Scientist: How does a binder grip a surface where greasy helix side chains lie among acids and amides, beside an exposed strand? The target is an antibiotic biosynthesis monooxygenase from Enterobacterales, and the binder is a nanobody, both numbered sequentially.

Target: MSVYIIASLTADPKAIKSIEPVLKELINKSRLENGCVRYDAFLGEKSVTFVEEWTSVDALNQHEKTIHFQALVLEIEKNNMGIEVNFVQSLM

Starting nanobody: DVQLQASGGGSVQAGGSLRLSCVASQNISSLSIMGWYRQVPGSQRERVALIFSGVIIYAGSVEGRFTISRDNAKNSIYLQMNNLKPEDSAVYYCRAIGRHSYWGQGTQVTVSS

Co-folded model of the target and the binder:
């Protein structure tokens, strides 16, 4: 019942830099949520990649209702960023 | 390349209702954020509603009166607009944000006193 997510934001480096405080707040707050096993973000030249693990779909659903998650959604929309969300499985 | 087709605009008297539809040219289940925007001539487009997974965000001016919904099976999003006011008059646009951002053509909504 673990949920594994790989999500990517794509945008110009300036847009990514402009939302860096929102990204850091998102990471810090998400790691404190019940059911968050992993919440890491990795910077590329024109991307941010999130690697997430949640103990359940319900934990993920609660995460999506948080202020720090909704702040990210609004920044994606405001900065015209690309987003891809993939639900994946552990190989092992 | 995703094409979006908005429809359902028209003229109504204040207090009336309209339902806008936006149909995508391909499966929308991979599009993470969808929404409705509106624009009055001479102004920037303003966000009306966003839908993202199970999360919905409304502009304060429309909350309680408008409802956004998403039907992946029909590749569509909708905006149910109730208790319409003259200040809701605008061209309404739908938008989808996935790997790229896509805009639909506008549909005119006119609310008369």
């Amino acid at each position: 019942m673990s949920v594994y997510i790989i999500a990517s934001l794509t945008a110009d480096p300036k847009a990514i830099k402009s939302i860096e405080p929102v990204l850091k707040e998102l990471i810090n707050k998400s790691r404190l949520e019940n059911g968050c096993v992993r919440y890491d973000a990795f910077l590329g030249e024109k991307s941010v990649t999130f690697v997430e693990e949640w103990t359940s779909v319900d934990a993920l659903n609660q995460h999506e209702k948080t202020i720090h998650f909704q702040a990210l959604v609004l920044e994606i929309e405001k900065n015209n960023m690309g987003i891809e969300v993939n639900f994946v499985q552990s190989l092992m | 390349d995703v094409q979006l087709q908005a429809s359902g605009g028209g003229s109504v008297q204040a207090g009336g209702s309209l339902r806008l539809s936006c149909v995508a040219s391909q499966n929308i289940s991979s599009l993470s954020i969808m929404g409705w925007y509106r624009q009055v001539p001479g102004s920037q487009r303003e966000r009306v509603a966003l839908i993202f997974s199970g999360v919905i965000i409304y502009a304060g001016s429309v909350e309680g009166r408008f409802t956004i919904s998403r039907d992946n099976a029909k590749n569509s999003i909708y905006l149910q607009m109730n208790n319409l006011k003259p200040e809701d008059s605008a061209v309404y646009y739908c938008r989808a944000i996935g790997r790229h951002s896509y805009w639909g053509q506008g549909t005119q909504v006119t609310v008369s006193s």

Colleague: It has to cover the nonpolar patches while giving the polar groups partners. Initially, its CDR2 loop lies against the target helix around F69 and V73, framework residues and CDR3 surround target E77, and CDR3 meets the strand at target I83. None of these binders has been made or tested; structures and outcomes alike are predictions.

Scientist: Would ordering I33K/S101Q give me a better binder?

Colleague: No, a far worse one is predicted. Binder I33 in CDR1 covers target V73 and I76, and S101 in CDR3 hydrogen-bonds to target N80. The variant has no reliable docking arrangement. A charge on that greasy patch may be costly, but the mutations aren't separated.

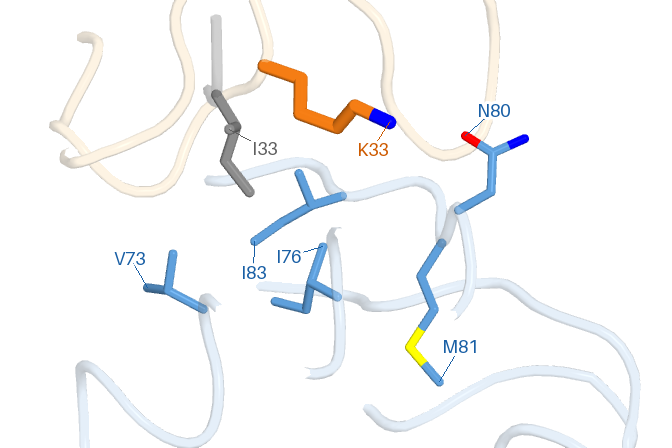
I33K near target V73, I76 and N80, with the old side chain gray, the new one orange and target residues blue. Dashes in these pictures mark polar contacts in a single prediction; a bond that most other predictions lack is treated as absent in the text.

Scientist: How would you classify V55L?

Colleague: Affinity-enhancing, by prediction, so it becomes the incumbent. In CDR2, valine touches target E64 and Q70, whereas leucine reaches F69, Q70 and V73. The longer side chain probably buries more of the nonpolar helix face. Binder I57 also gains contact with Q70.

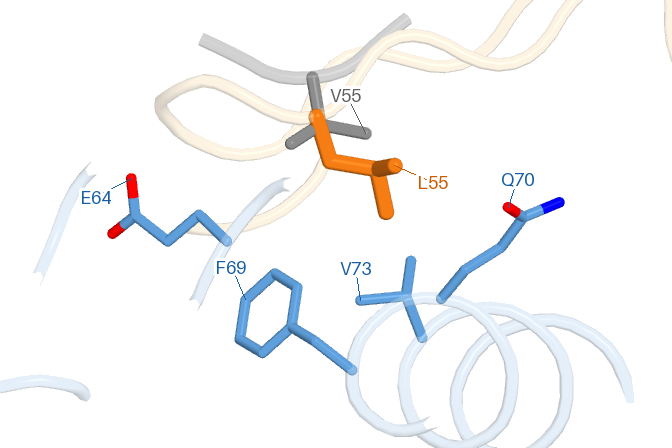
V55L with target E64, F69, Q70 and V73.

Scientist: What happens to binding with L55T/R95N?

Colleague: It likely falls sharply. Threonine hydrogen-bonds to the backbone of target E64 and keeps Q70, but leaves F69 and V73. In CDR3, asparagine loses arginine's salt bridge to target E77 and hydrogen bond to N80. Either loss could matter.

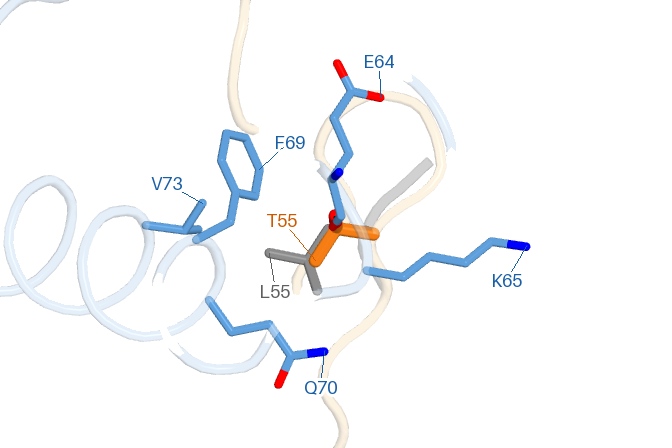
L55T with target E64, F69, Q70 and V73.

Scientist: Would L50F/F52Q/S101G improve on the incumbent?

Colleague: No, it should bind far worse, and no dependable pose emerges. Beforehand, binder L50 rests against target E77, F52 covers F69 and V73, and S101 bonds to N80. Trading that CDR2 aromatic ring for an amide is a plausible cause, though not an isolated one.

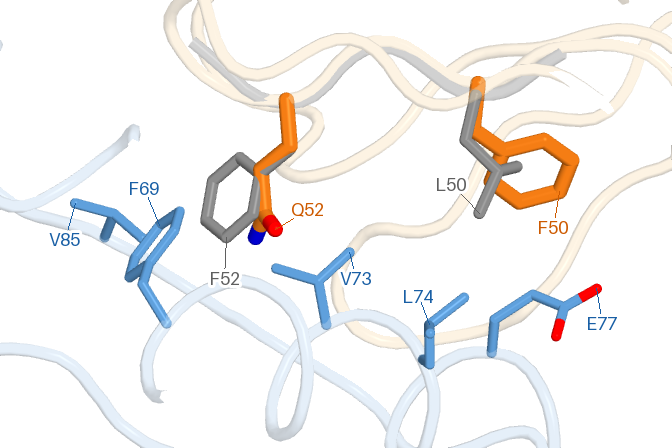
F52Q/L50F laid onto the earlier design's pose, near target F69, V73 and E77.

Scientist: Where does I57E fall?

Colleague: It is predicted to reduce affinity greatly. This CDR2 isoleucine lies against target Q70 and L74. Glutamate finds no lasting partner, and binder L55 loses F69. A carboxylate presumably prefers water to that leucine surface.

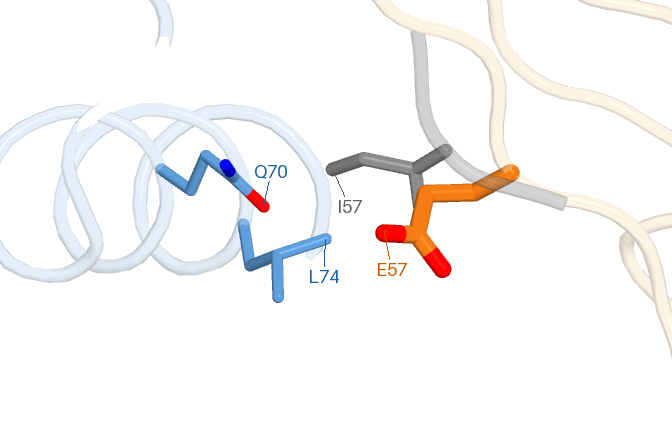
I57E with target Q70 and L74.

Scientist: What does I33F/R95H do to binding?

Colleague: It likely drops a long way. Phenylalanine keeps target I76 but exchanges V73 for E77. Histidine gives up the E77 salt bridge and only grazes N80, while binder I97 shifts from E77 toward G82 and I83. Ring bulk and lost charge may both contribute.

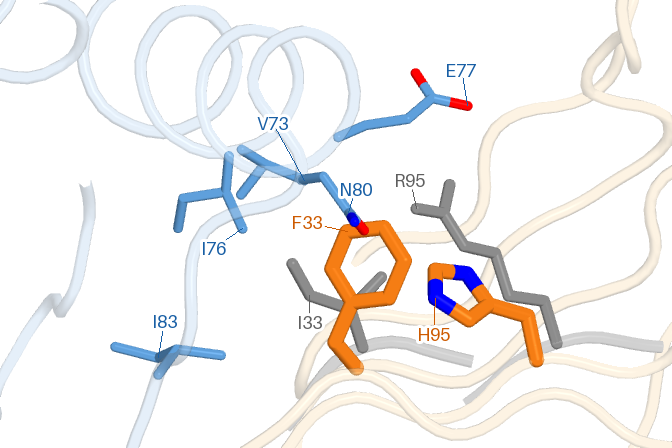
I33F/R95H with target V73, I76, E77 and N80.

Scientist: Would ordering I57V/I97V/G98L get me a better binder?

Colleague: No, a much worse one is expected. V57 just brushes target L74, and V97 in CDR3 leaves E77 for faint contacts with I76, M81 and I83. L98 keeps glycine's backbone hydrogen bond to I83, but binder L55 loses F69. Shortening the isoleucines may loosen the fit.

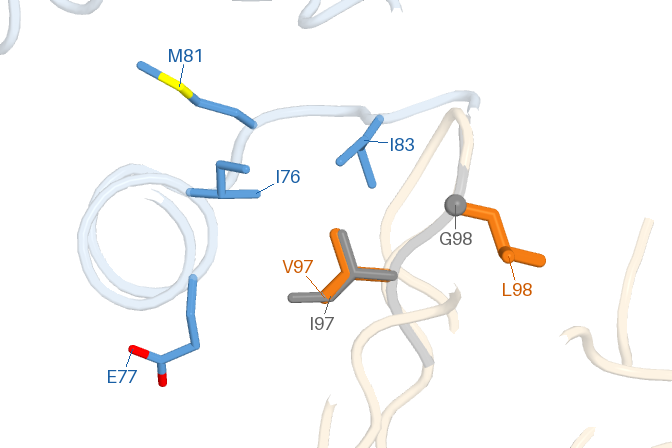
I97V/G98L with target I76, E77, M81 and I83.

Scientist: How do you class R99K?

Colleague: Neutral in the predictions, so the incumbent stays. Both residues at this CDR3 position lie along target E84 and form a salt bridge with it, suggesting either positive group serves.

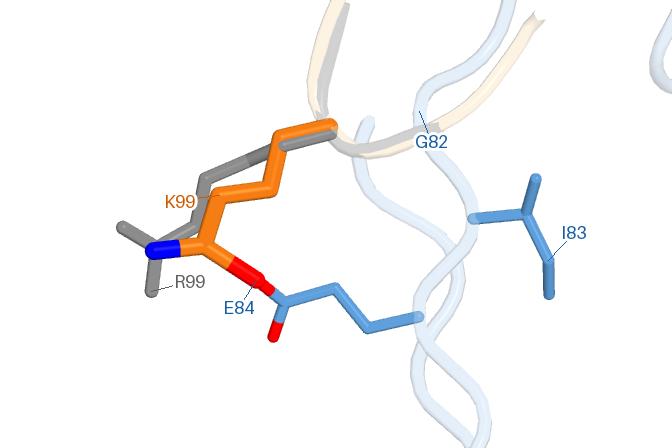
R99K with target G82, I83 and E84.

Scientist: What happens with S32A/G54S?

Colleague: Binding likely goes up, and this is the new incumbent. Position 32 in CDR1 has no steady target contact either way. In CDR2, serine keeps glycine's backbone hydrogen bond to target E64 and adds one from its side chain. A hydroxyl suits a carboxylate, although S32A could contribute indirectly.

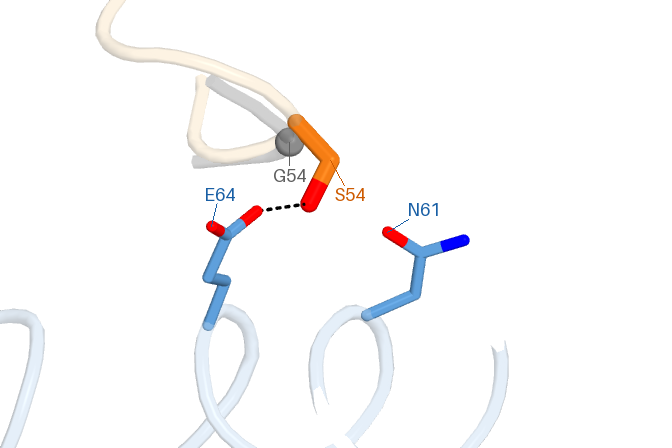
G54S with target N61 and E64.

Scientist: Would I33T/S53N/I97V be a better binder?

Colleague: No, the prediction is far worse. Threonine loses target V73 and I76, and V97 leaves E77, merely skimming M81, G82 and I83. N53 in CDR2 preserves serine's hydrogen bond to E64. Binder L31 in CDR1 also loses target V85 and F87. Despite new contacts elsewhere, thinner nonpolar coverage may be the cost.

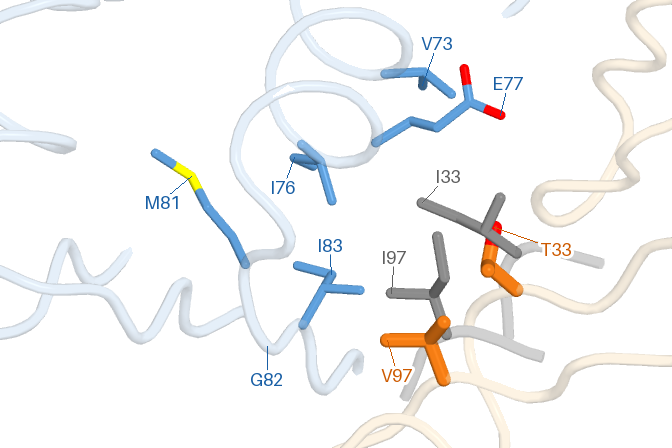
I97V/I33T with target V73, I76, E77 and I83.

Scientist: What class is L50R/L55F?

Colleague: Strongly affinity-reducing, as modelled. R50 gains a salt bridge to target E77, a hydrogen bond to Q70 and contact with V73. But F55 leaves F69 and V73 for K65, binder Y37 no longer rests against E77, and L31 loses V85 and F87. The new polar bonds apparently don't compensate.

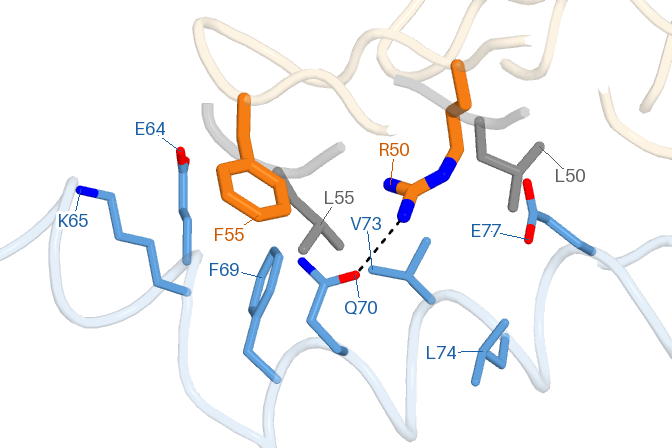
L55F/L50R with target K65, F69, Q70, V73 and E77.

Scientist: How does binding respond to L50V/G98N?

Colleague: It likely goes down. The shorter valine loses leucine's contact with target E77, while N98 retains the backbone bond to I83. That lost contact may matter, or asparagine may fit the loop less well than glycine.

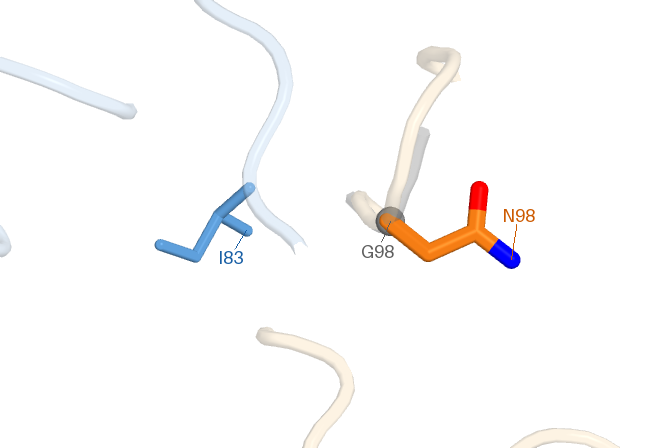
G98N with target I83.

Scientist: Would ordering L55R give me a better binder?

Colleague: No, it is predicted to be far worse. Arginine abandons target F69, Q70 and V73 for K65. Binder S54 loses its backbone bond to E64, and L31 loses V85 and F87. A charged group seems unsuited to leucine's niche, and the disruption spreads.

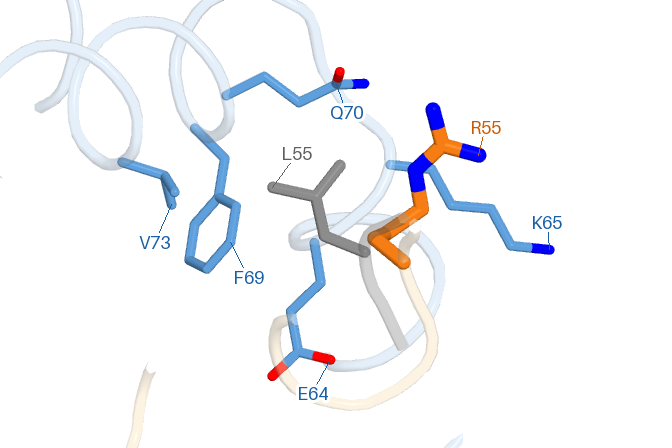
L55R with target K65, F69, Q70 and V73.

Scientist: How would you classify R95K/S101H?

Colleague: Neutral by prediction, so it isn't carried forward. In this incumbent, R95 hydrogen-bonds to target N80; lysine loses that and only grazes E77. Histidine keeps serine's bond to N80, nestles against it and also bonds to the M81 backbone. Gains and losses may cancel.

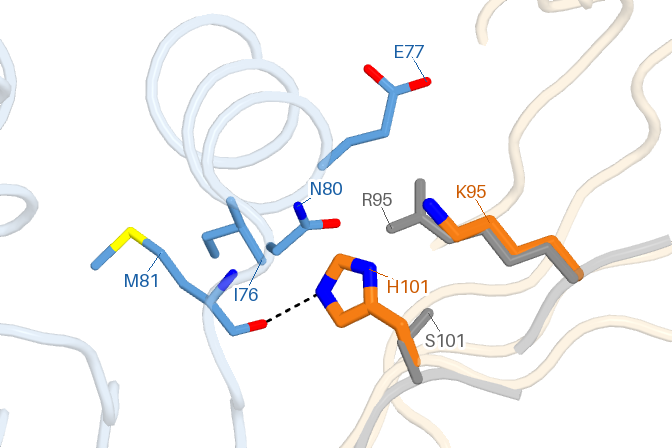
S101H/R95K with target E77, N80 and M81.

Scientist: What happens to binding with L55F/G98N?

Colleague: It likely weakens. Phenylalanine keeps target Q70 and V73 but misses F69, while N98 holds the backbone bond to I83. The ring may fit less well than leucine, but G98N also appears in an earlier losing round, so the cause is uncertain.

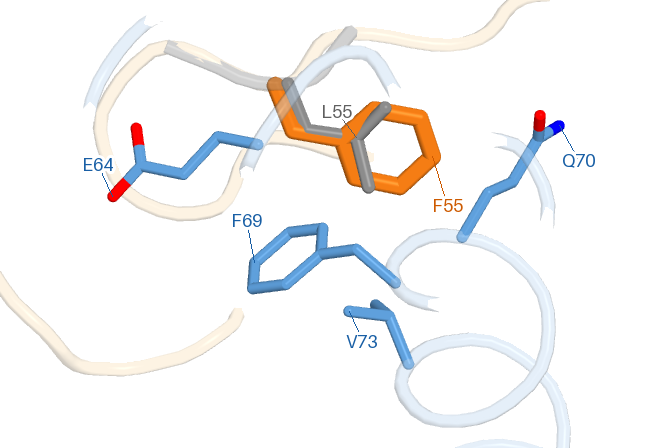
L55F with target F69, Q70 and V73.

Scientist: Would S30T/S53L/R99K beat the incumbent?

Colleague: Yes, it is predicted to bind better and takes over. Position 30 in CDR1 stays without steady contact. L53 replaces a hydrogen bond to target E64 with close packing, binder S54 gains a bond to N61, and F52 reaches V85. K99 still touches E84 but loses the salt bridge and the backbone bond to I83. Since R99K alone is neutral earlier, I suspect a snugger CDR2, though that isn't isolated.

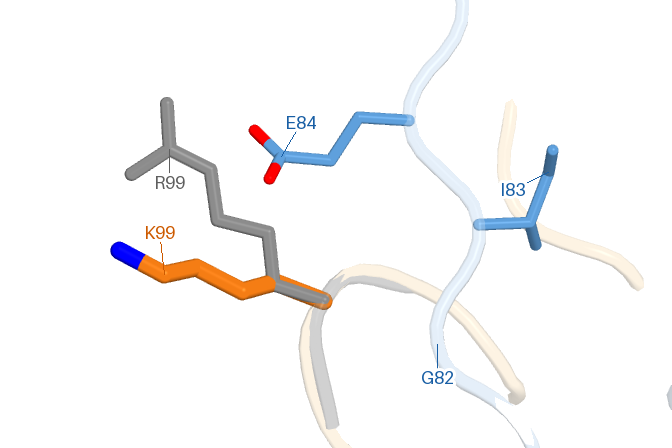
R99K with target G82, I83 and E84.

Scientist: Where would you place L50P/L53Y/G98I?

Colleague: It is computed to be strongly affinity-reducing. Position 50 has only faint contacts before and after. Y53 adds target F87 to its E64 contact, but I98 loses the backbone bond to I83, and binder S54 loses its bond to N61. Proline and branched isoleucine may both strain the backbone.

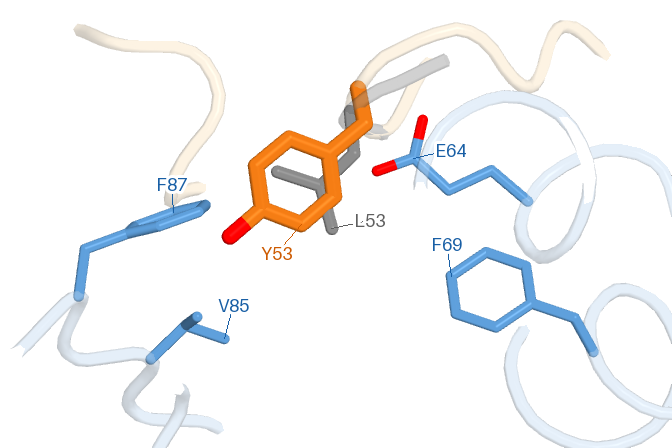
L53Y with target E64, F69, V85 and F87.

Scientist: And what happens with L53Y alone?

Colleague: Binding likely goes down. Tyrosine keeps target E64 and reaches V85 and F87, but binder L31 loses those same residues, so the ring may simply displace a useful neighbour. The drop is smaller than in the previous round, implicating L50P, G98I or both there.

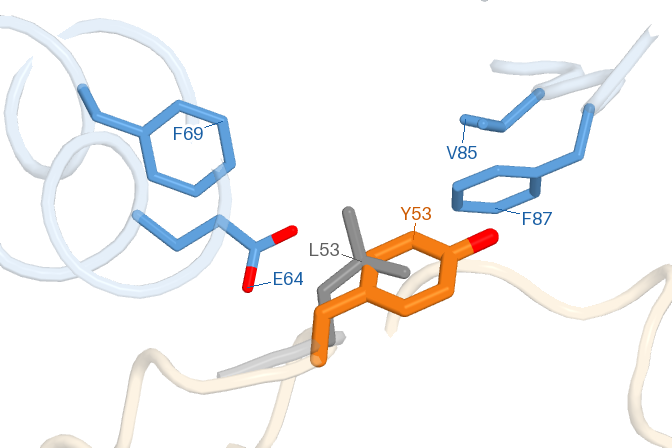
L53Y with target E64, F69, V85 and F87.

Scientist: Which design is best overall?

Colleague: The one carrying S30T/S32A/S53L/G54S/V55L/R99K. It has a confidently modelled interface and is predicted to bind far better than the start.

Final nanobody: DVQLQASGGGSVQAGGSLRLSCVASQNISTLAIMGWYRQVPGSQRERVALIFLSLIIYAGSVEGRFTISRDNAKNSIYLQMNNLKPEDSAVYYCRAIGKHSYWGQGTQVTVSS

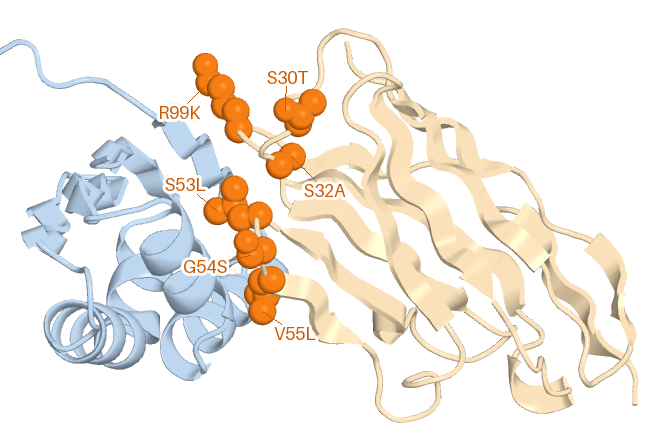
The whole final complex, with the target pale blue, the binder pale orange and side chains that differ from the start as orange spheres.

Scientist: So what does this target want from a binder?

Colleague: The predictions favor nonpolar coverage of the helix: binder L55 and F52 over target F69 and V73, I57 against Q70 and L74, and I33 on I76. Binder L31 covers V85 and F87 on the strand, where G98 bonds to the backbone of I83.

Around that, they favor a small hydroxyl at binder 54 for target N61 and E64, with leucine beside it at 53. Binder Y37, R47 and I97 surround target E77, R95 bonds to N80, and either lysine or arginine at 99 suits E84.

They disfavor charge at 55 or 57 and tyrosine at 53. Less certainly, because the mutations come in combination, they disfavor a ring at 55, shorter side chains at 97, and replacing I33, L50 or G98. Added contacts seem to be worth little when they displace the existing packing.